User: The target is the Mrr-like N-terminal domain-containing restriction system protein from a Candidatus Bathyarchaeota archaeon, and the binder is a nanobody. How does the starting design sit?

Target sequence: MEKRTTKPEYIEPLLNTLKKLGKTEEETLYEQTYKTIKTKLYPSDRAILPNGEPRWRYQMQHMLDGLVESGKIIKKEGKIWVNENQRS

Starting nanobody: DVQLVESGGGLVNPGGSLRLSCAASGRTVSDYAMGWFRQAPGKEREFVVAIFPEGITLDAVSLEGRFTISRDNAKNTVYLQINSLRPEDTAVYYCASRGEDDYLSTTLKSAMAYWGQGTLVTVSS

A model of the two together, with the target as the first chain:
Amino acid sequence: MEKRTTKPEYIEPLLNTLKKLGKTEEETLYEQTYKTIKTKLYPSDRAILPNGEPRWRYQMQHMLDGLVESGKIIKKEGKIWVNENQRS
Amino acid sequence: DVQLVESGGGLVNPGGSLRLSCAASGRTVSDYAMGWFRQAPGKEREFVVAIFPEGITLDAVSLEGRFTISRDNAKNTVYLQINSLRPEDTAVYYCASRGEDDYLSTTLKSAMAYWGQGTLVTVSS
């Protein structure tokens, strides 16, 4: 099996990019995140999956859904942004 | 053949701590995403924490870092450490394990194919 970037490894790139962008749309987030990490991606991350999407995009979409579920990202009415009310 | 068995629930005082265990069989806990969810009376089951095969963890923001997941690969067991317990933490706690990777699952909860029967945690005054 070829080496690839795993789903949770997209957490920090997604969060860092969204913090920089502010409130935005999903497509913009995926594109801008890709630009920040593309030189670190493996060839397998660019493979086209059965659903017609590159693996990197599929993994970003599904990790974003987990980040929304956890409350670290807010998604409402087609817009997304980082939850600034986090306490740790 | 995958089975998850939670244990360690009980009655605890506010401010106390508790560790729950999830013994797994039929799969290796380090090969799949594992998670803890909880369900309070009259509410939907909600995400608490997850640990991924790589060791990366993700916790619910609303729980303010009081919940920590860990695993012991030698015992094939996942743990939930709960600190600073509050009455609103009263719930049945479920261990869950991710199904096979497919291209349709979208949330952590929807990706879980195997669930334990749960263990009750009650926080009283």
């Amino acid at each position: 099996m070829e080496k690839r970037t795993t789903k949770p490894e997209y957490i920090e790139p997604l969060l860092n990019t969204l913090k920089k962008l502010g409130k935005t749309e999903e497509e913009t987030l995926y594109e801008q995140t890709y630009k920040t990490i593309k030189t670190k991606l493996y060839p397998s991350d660019r493979a086209i999956l059965p659903n017609g999407e590159p693996r990197w995009r599929y993994q970003m979409q599904h990790m974003l859904d987990g980040l929304v579920e956890s409350g670290k990202i807010i998604k409402k009415e087609g817009k997304i942004w980082v939850n600034e009310n986090q306490r740790s | 053949d995958v089975q998850l068995v939670e244990s360690g629930g009980g009655l605890v005082n506010p401010g106390g701590s508790l560790r729950l265990s999830c013994a797994a069989s039929g799969r290796t806990v380090s090969d799949y995403a594992m998670g803890w969810f909880r369900q309070a009376p009259g509410k939907e089951r909600e995400f608490v924490v997850a640990i991924f095969p790589e060791g990366i963890t993700l916790d619910a923001v609303s729980l303010e870092g009081r919940f920590t997941i860990s695993r012991d690969n030698a015992k094939n067991t996942v743990y939930l450490q709960i600190n600073s317990l509050r009455p609103e933490d009263t719930a049945v706690y479920y261990c869950a394990s991710r199904g096979e990777d497919d291209y349709l699952s979208t949330t952590l909860k929807s990706a879980m194919a195997y669930w334990g029967q749960g263990t009750l945690v009650t926080v009283s005054s």

Expert: All structures and effects on binding here are model predictions, and experiments could show otherwise. Numbering is sequential along each chain, without an antibody scheme.

In the binder's CDR2, F52, E54 and I56 gather around target P8, while L58 and D59 meet target K72. Framework residues F47 and V61 flank target S70. CDR3 stretches from the target's L49 and P50 loop along the helix carrying Y58, H62, G66 and E69. This is the initial working design, against which candidates are compared until one displaces it.

User: What happens with L to I at position 58 plus D to N at position 59?

Expert: This candidate ranks far worse. Binder L58 rests against target S70 and K72, and D59 forms a salt bridge with K72. Isoleucine branches closer to the backbone and asparagine drops the charge, so either could be responsible. The variant has no reliable placement to inspect.

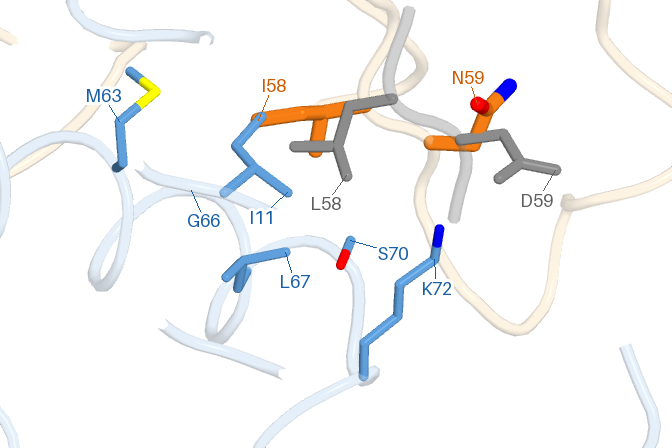
L to I at position 58 and D to N at position 59 near target S70 and K72, with old side chains gray, new ones orange and target residues blue. Dashes in these pictures mark polar contacts in a single prediction; some don't hold up in repeat predictions, and the text doesn't count them.

User: And L to Y at position 108?

Expert: It is predicted to weaken binding greatly. Binder L108 lies over target G66 and E69, and its backbone hydrogen-bonds to E69. Glycine leaves a shallow spot on a helix that may suit leucine better than a long ring, though the tyrosine complex is too uncertain to confirm this.

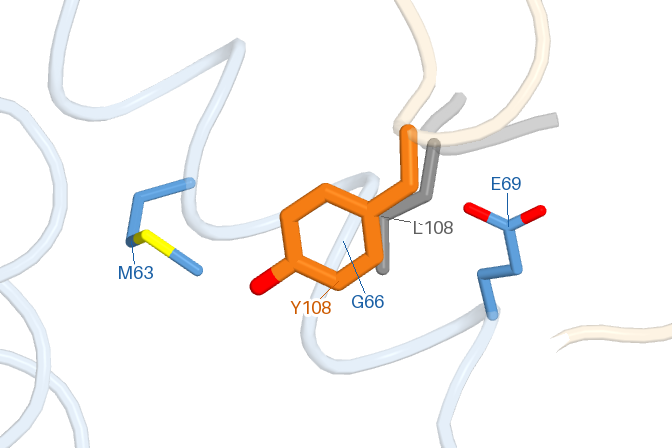
L to Y at position 108, with target M63, G66 and E69.

User: What about F to S at position 52?

Expert: The ranking is far worse. Binder F52 covers target P8 and M63, both nonpolar, and with serine no dependable pose emerges. A small polar side chain probably leaves that patch uncovered.

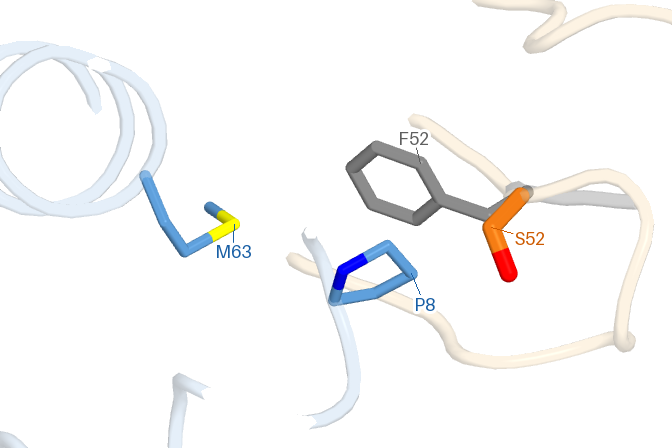
F to S at position 52, laid onto the earlier pose beside target P8 and M63.

User: How does E to R at position 54 fare?

Expert: Predicted binding is much weaker. Binder E54 hydrogen-bonds to target T6 and leans on T6 and P8. Arginine cannot accept that kind of bond and brings positive charge to a lysine- and arginine-rich stretch, which may be why the model cannot settle on a complex.

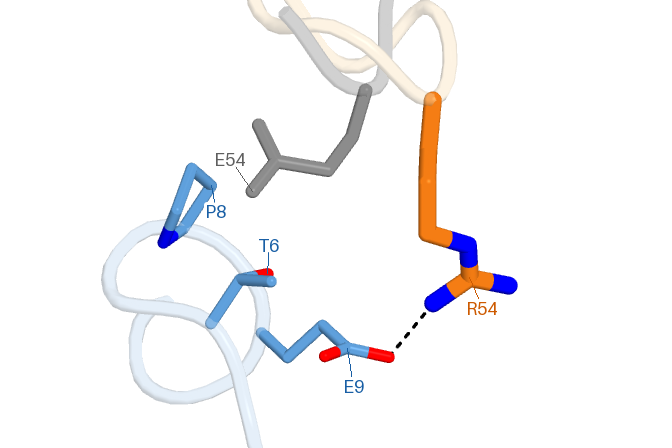
E to R at position 54, near target T6, P8 and E9.

User: And R to K at position 98?

Expert: It ranks about the same and is not kept. Binder R98 sits near target K7, and lysine preserves that pairing of like charges. Binder D101 loses its hydrogen bond to target Y58, at no evident cost.

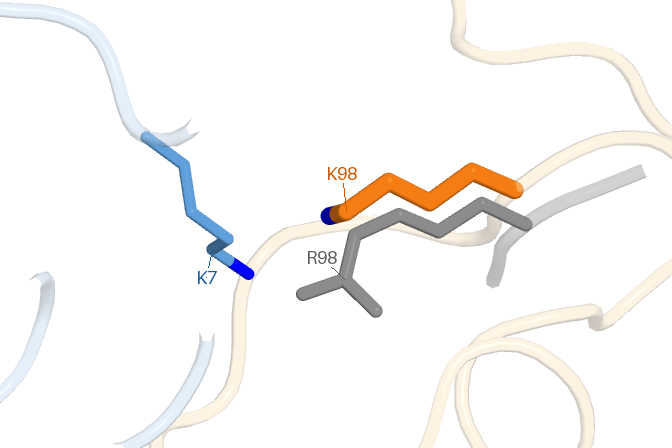
R to K at position 98, beside target K7.

User: What about I to L at position 56 with Y to W at position 103?

Expert: Together they rank far worse. Binder I56 touches target P8, and Y103 lies against target L49, P50 and Y58. One replacement reshapes a side chain and the other enlarges it, but with no trustworthy pose and neither tested alone, the cause stays open.

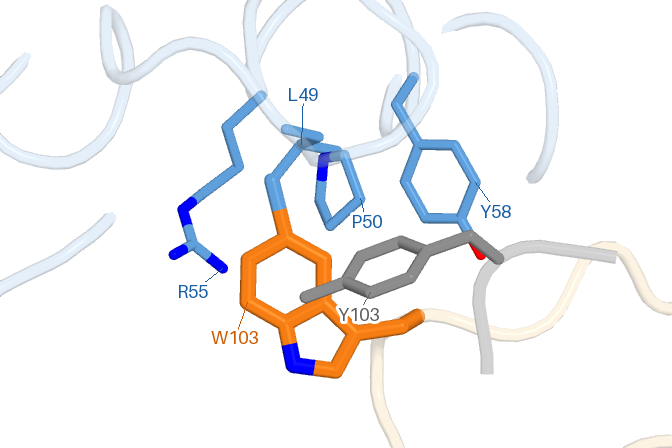
Y to W at position 103, among target L49, P50, R55 and Y58.

User: What does S to D at position 105 do?

Expert: Predicted binding is essentially unchanged, so the working design stays. Both residues hydrogen-bond to target H62 through the backbone, which needs no particular side chain. Elsewhere, binder D102 gains a salt bridge with target R4, and the bond to target Y58 passes from D101 to the Y103 backbone, without net benefit.

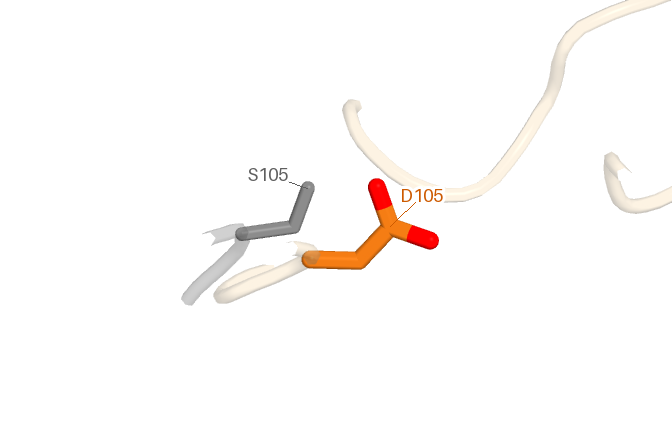
S to D at position 105, with no target residue near enough to draw.

User: And T to R at position 107?

Expert: This ranks level with the working design and is set aside. Binder T107 only grazes target D65 and E69, whereas arginine forms a salt bridge with E69. Binder D102 also pairs with target K7, and Y103 takes over the bond to target Y58 from D101 but leaves target P50. Added salt bridges need not raise the ranking, perhaps because water competes for surface charges.

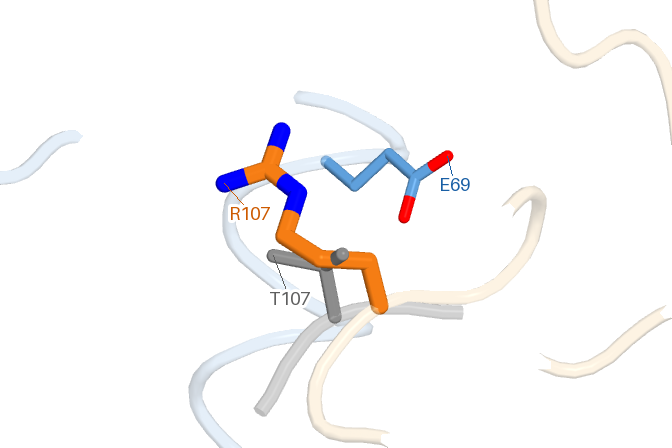
T to R at position 107, beside target E69.

User: How about I to S at position 56 with L to H at position 108?

Expert: The pair is predicted to weaken binding sharply. Binder I56 meets target P8, and L108 meets target G66 and E69. Both nonpolar side chains become polar, and the binder finds no convincing position. Either change, or both, could account for it.

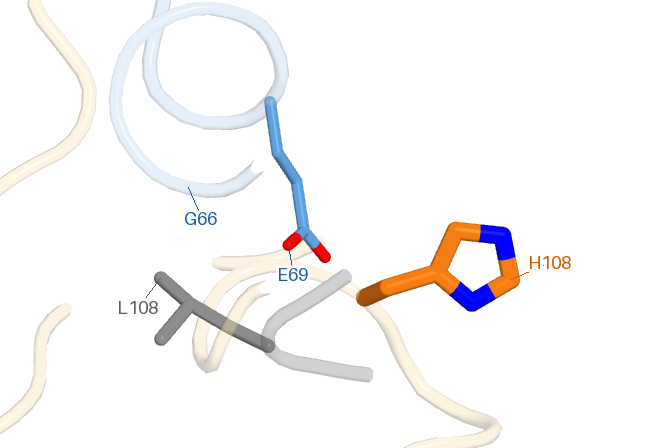
L to H at position 108, laid onto the earlier pose by target G66 and E69.

User: And E to H at position 54 with L to F at position 58?

Expert: That candidate ranks far worse. It removes the binder carboxylate bonded to target T6 and puts a rigid ring where leucine fits against target S70 and K72. The resulting complex is too doubtful to separate the effects.

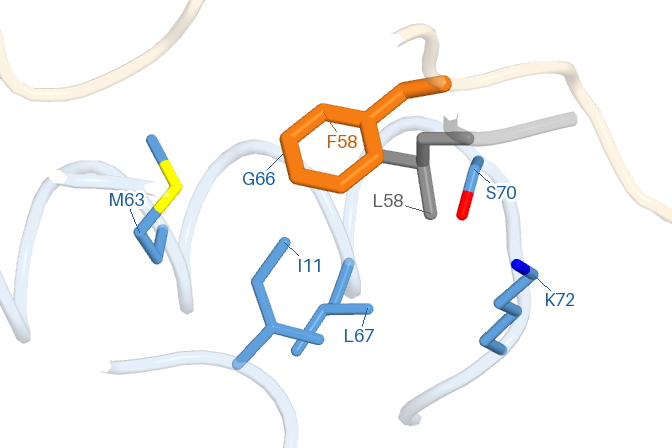
L to F at position 58, with target residues including L67, S70 and K72.

User: What about L to R at position 108?

Expert: Binding is predicted to be far weaker. Although target D65 and E69 offer negative charge nearby, arginine yields no credible pose. Together with the tyrosine result, this suggests that the spot over target G66 wants a compact nonpolar side chain.

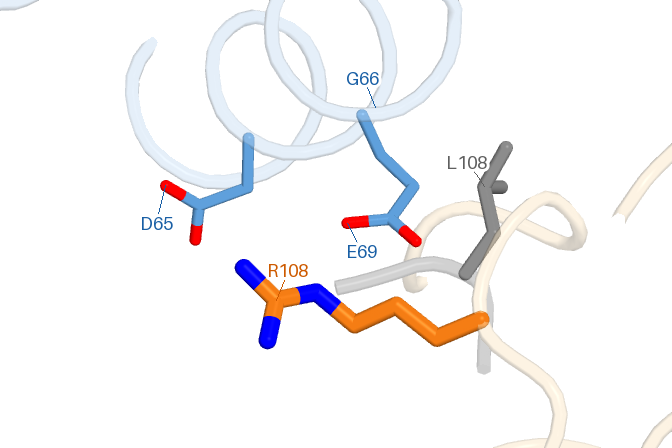
L to R at position 108, near target D65, G66 and E69.

User: What happens with D to E at position 102 plus T to S at position 106?

Expert: This ranks better and becomes the working design. Binder D102 has no consistent partner, while glutamate, one carbon longer, forms salt bridges with target R4 and R55. Binder T106 only skims the helix, whereas serine settles against target D65. Binder Y103 gains hydrogen bonds to target R55 and Y58 but leaves P50, and D101 releases Y58. Extra reach is a plausible explanation, but neither replacement is tested alone.

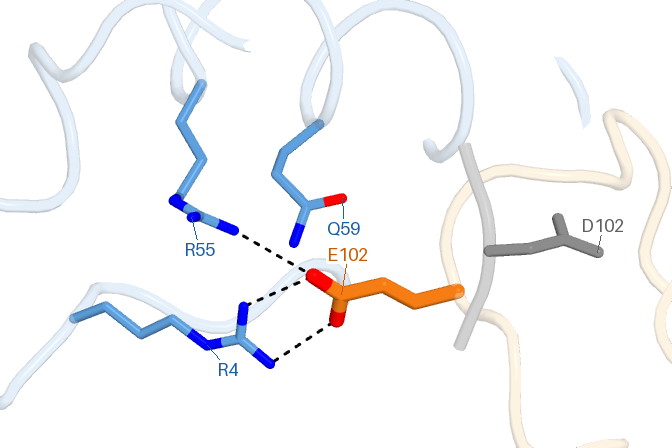
D to E at position 102, with the old binder laid onto the new pose near target R4, R55 and Q59.

User: And I to G at position 56 with L to E at position 58?

Expert: They rank far worse than the new working design. Glycine removes the binder side chain touching target P8 and E9, and glutamate replaces the leucine against target S70 and K72. No reliable pose remains. Lost nonpolar contact is a reasonable guess, though it cannot be pinned on either position.

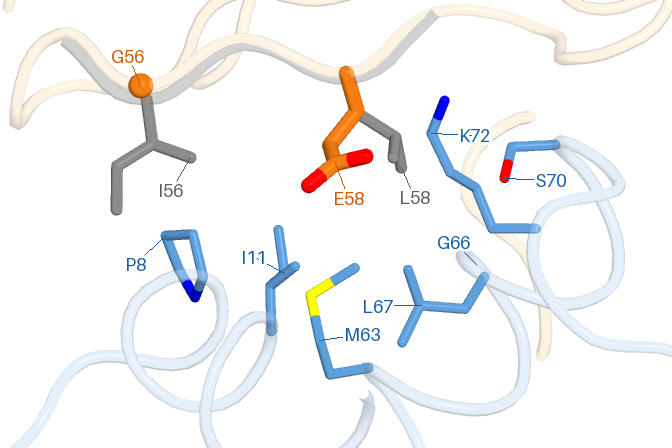
L to E at position 58 and I to G at position 56, laid onto the earlier pose near target P8, S70 and K72.

User: How about L to S at position 104 with S to G at position 105?

Expert: These are predicted to strengthen binding, and both carry forward. Binder residue 104 hardly meets target Y58 before or after, and residue 105 goes from a backbone hydrogen bond with target H62 to a glancing contact. The gains appear at binder S106, which now touches target H62 and hydrogen-bonds to D65. Smaller residues and glycine's flexibility may let the loop seat itself more closely.

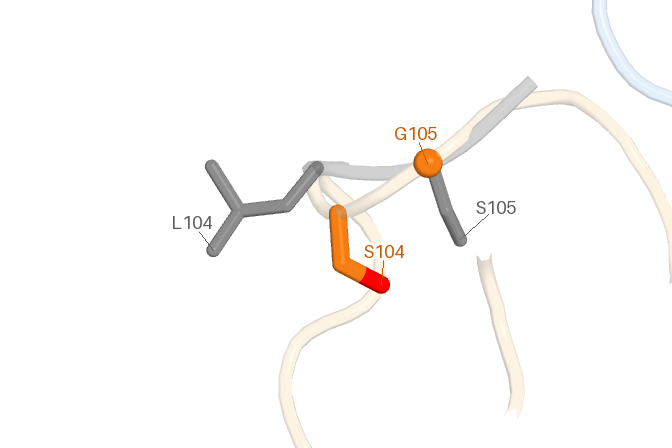
S to G at position 105 and L to S at position 104, with no target residue near enough to draw.

User: What does Y to L at position 103 do?

Expert: It ranks far better, giving a new working design. Binder Y103 touches target L49 and Y58, with a backbone bond to Y58. Leucine keeps both neighbors and adds target P50 and N51. A backbone bond to Y58 now comes from binder S104, while E102 gains contact with target L49 and E54 with target P8. The smaller, branched side chain seems to nestle into this loop better than a flat ring.

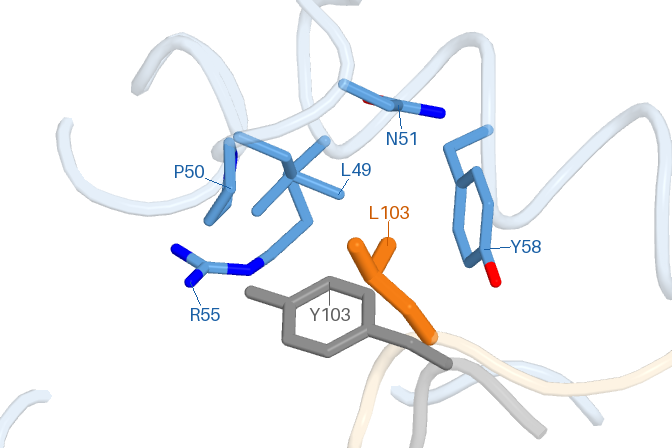
Y to L at position 103, among target L49, P50, N51, R55 and Y58.

User: And S to Y at position 106?

Expert: Predicted binding weakens greatly. Binder S106 touches target H62 and hydrogen-bonds to D65, but tyrosine keeps only H62. Binder E102 and L103 both lose target L49, and L103 loses N51, despite new hydrogen bonds to target Q59 and Y58. The bulk probably shifts the neighboring part of CDR3.

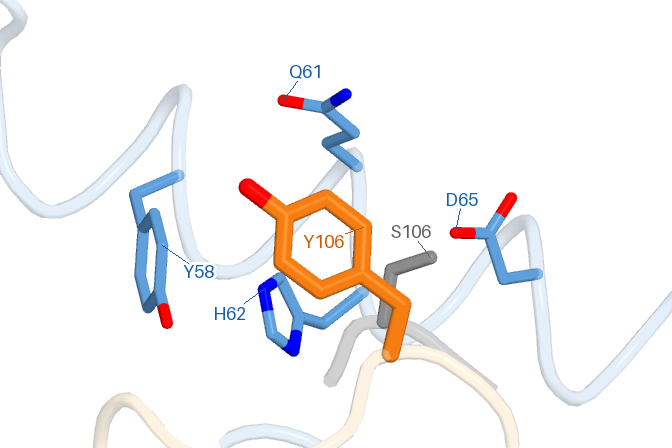
S to Y at position 106, with target Y58, Q61, H62 and D65.

User: What about E to Q at position 102 with L to F at position 103?

Expert: The combination ranks far worse. Neutral glutamine keeps the backbone bond to target Y58 but loses the salt bridges to R4 and R55 and the contact with L49. Phenylalanine loses target N51 and bonds to Y58 through its backbone, while binder S104 no longer does. Both lost charge and the ring's shape may contribute.

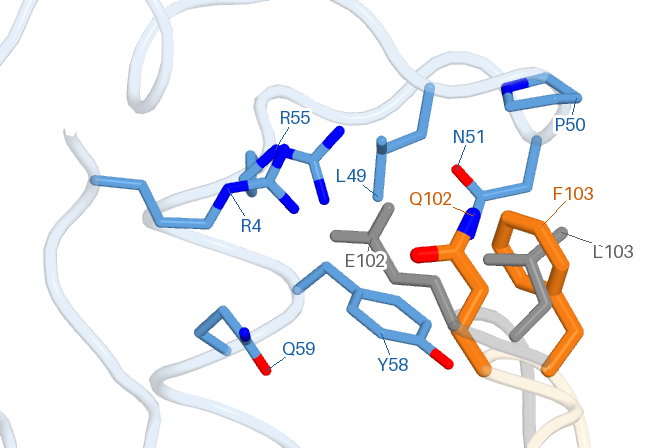
L to F at position 103 and E to Q at position 102, near target R4, L49, N51, R55 and Y58.

User: And S to Y at position 104?

Expert: It is predicted to weaken binding substantially. Binder S104 hydrogen-bonds to target Y58 through its backbone, whereas tyrosine merely brushes Y58 and H62, and binder L103 slips away from target N51. The ring may disturb the loop's shape.

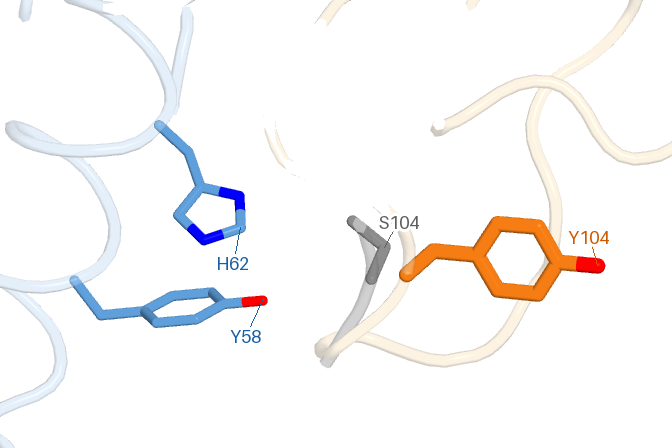
S to Y at position 104, beside target Y58 and H62.

User: Which design comes out best overall?

Expert: The one carrying E102, L103, S104, G105 and S106, all in CDR3. It ranks far better than the start, and its predicted interface is confident.

Final nanobody: DVQLVESGGGLVNPGGSLRLSCAASGRTVSDYAMGWFRQAPGKEREFVVAIFPEGITLDAVSLEGRFTISRDNAKNTVYLQINSLRPEDTAVYYCASRGEDELSGSTLKSAMAYWGQGTLVTVSS

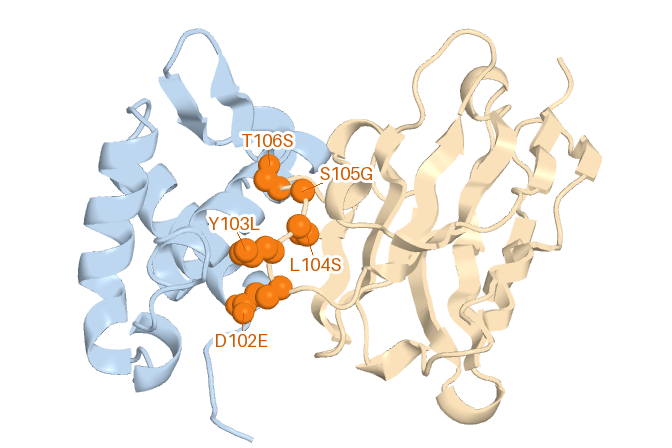
The whole final complex, with the target pale blue, the binder pale orange and side chains that differ from the start as orange spheres.

User: So what does this target want from a binder?

Expert: The predictions favor keeping binder F52 and I56 as nonpolar cover for target P8, E54 as a partner for target T6, L58 and D59 at target K72, and L108 over target G66. Single replacements support this at 52, 54 and 108, while the evidence at 56, 58 and 59 comes only from pairs. Binder F47, V61 and K109 also contact the target's E69 to K72 stretch, but are untested.

In CDR3, they favor a long acidic side chain at 102 toward target R4 and R55, leucine at 103 against target L49 to N51 and Y58, and small residues at 104 to 106, where backbone bonds and a serine meet target Y58, H62 and D65. They disfavor tyrosine at 104, 106 or 108, serine at 52, and arginine at 54 or 108. Adding charge at 105 or 107 brings no predicted gain in the starting design.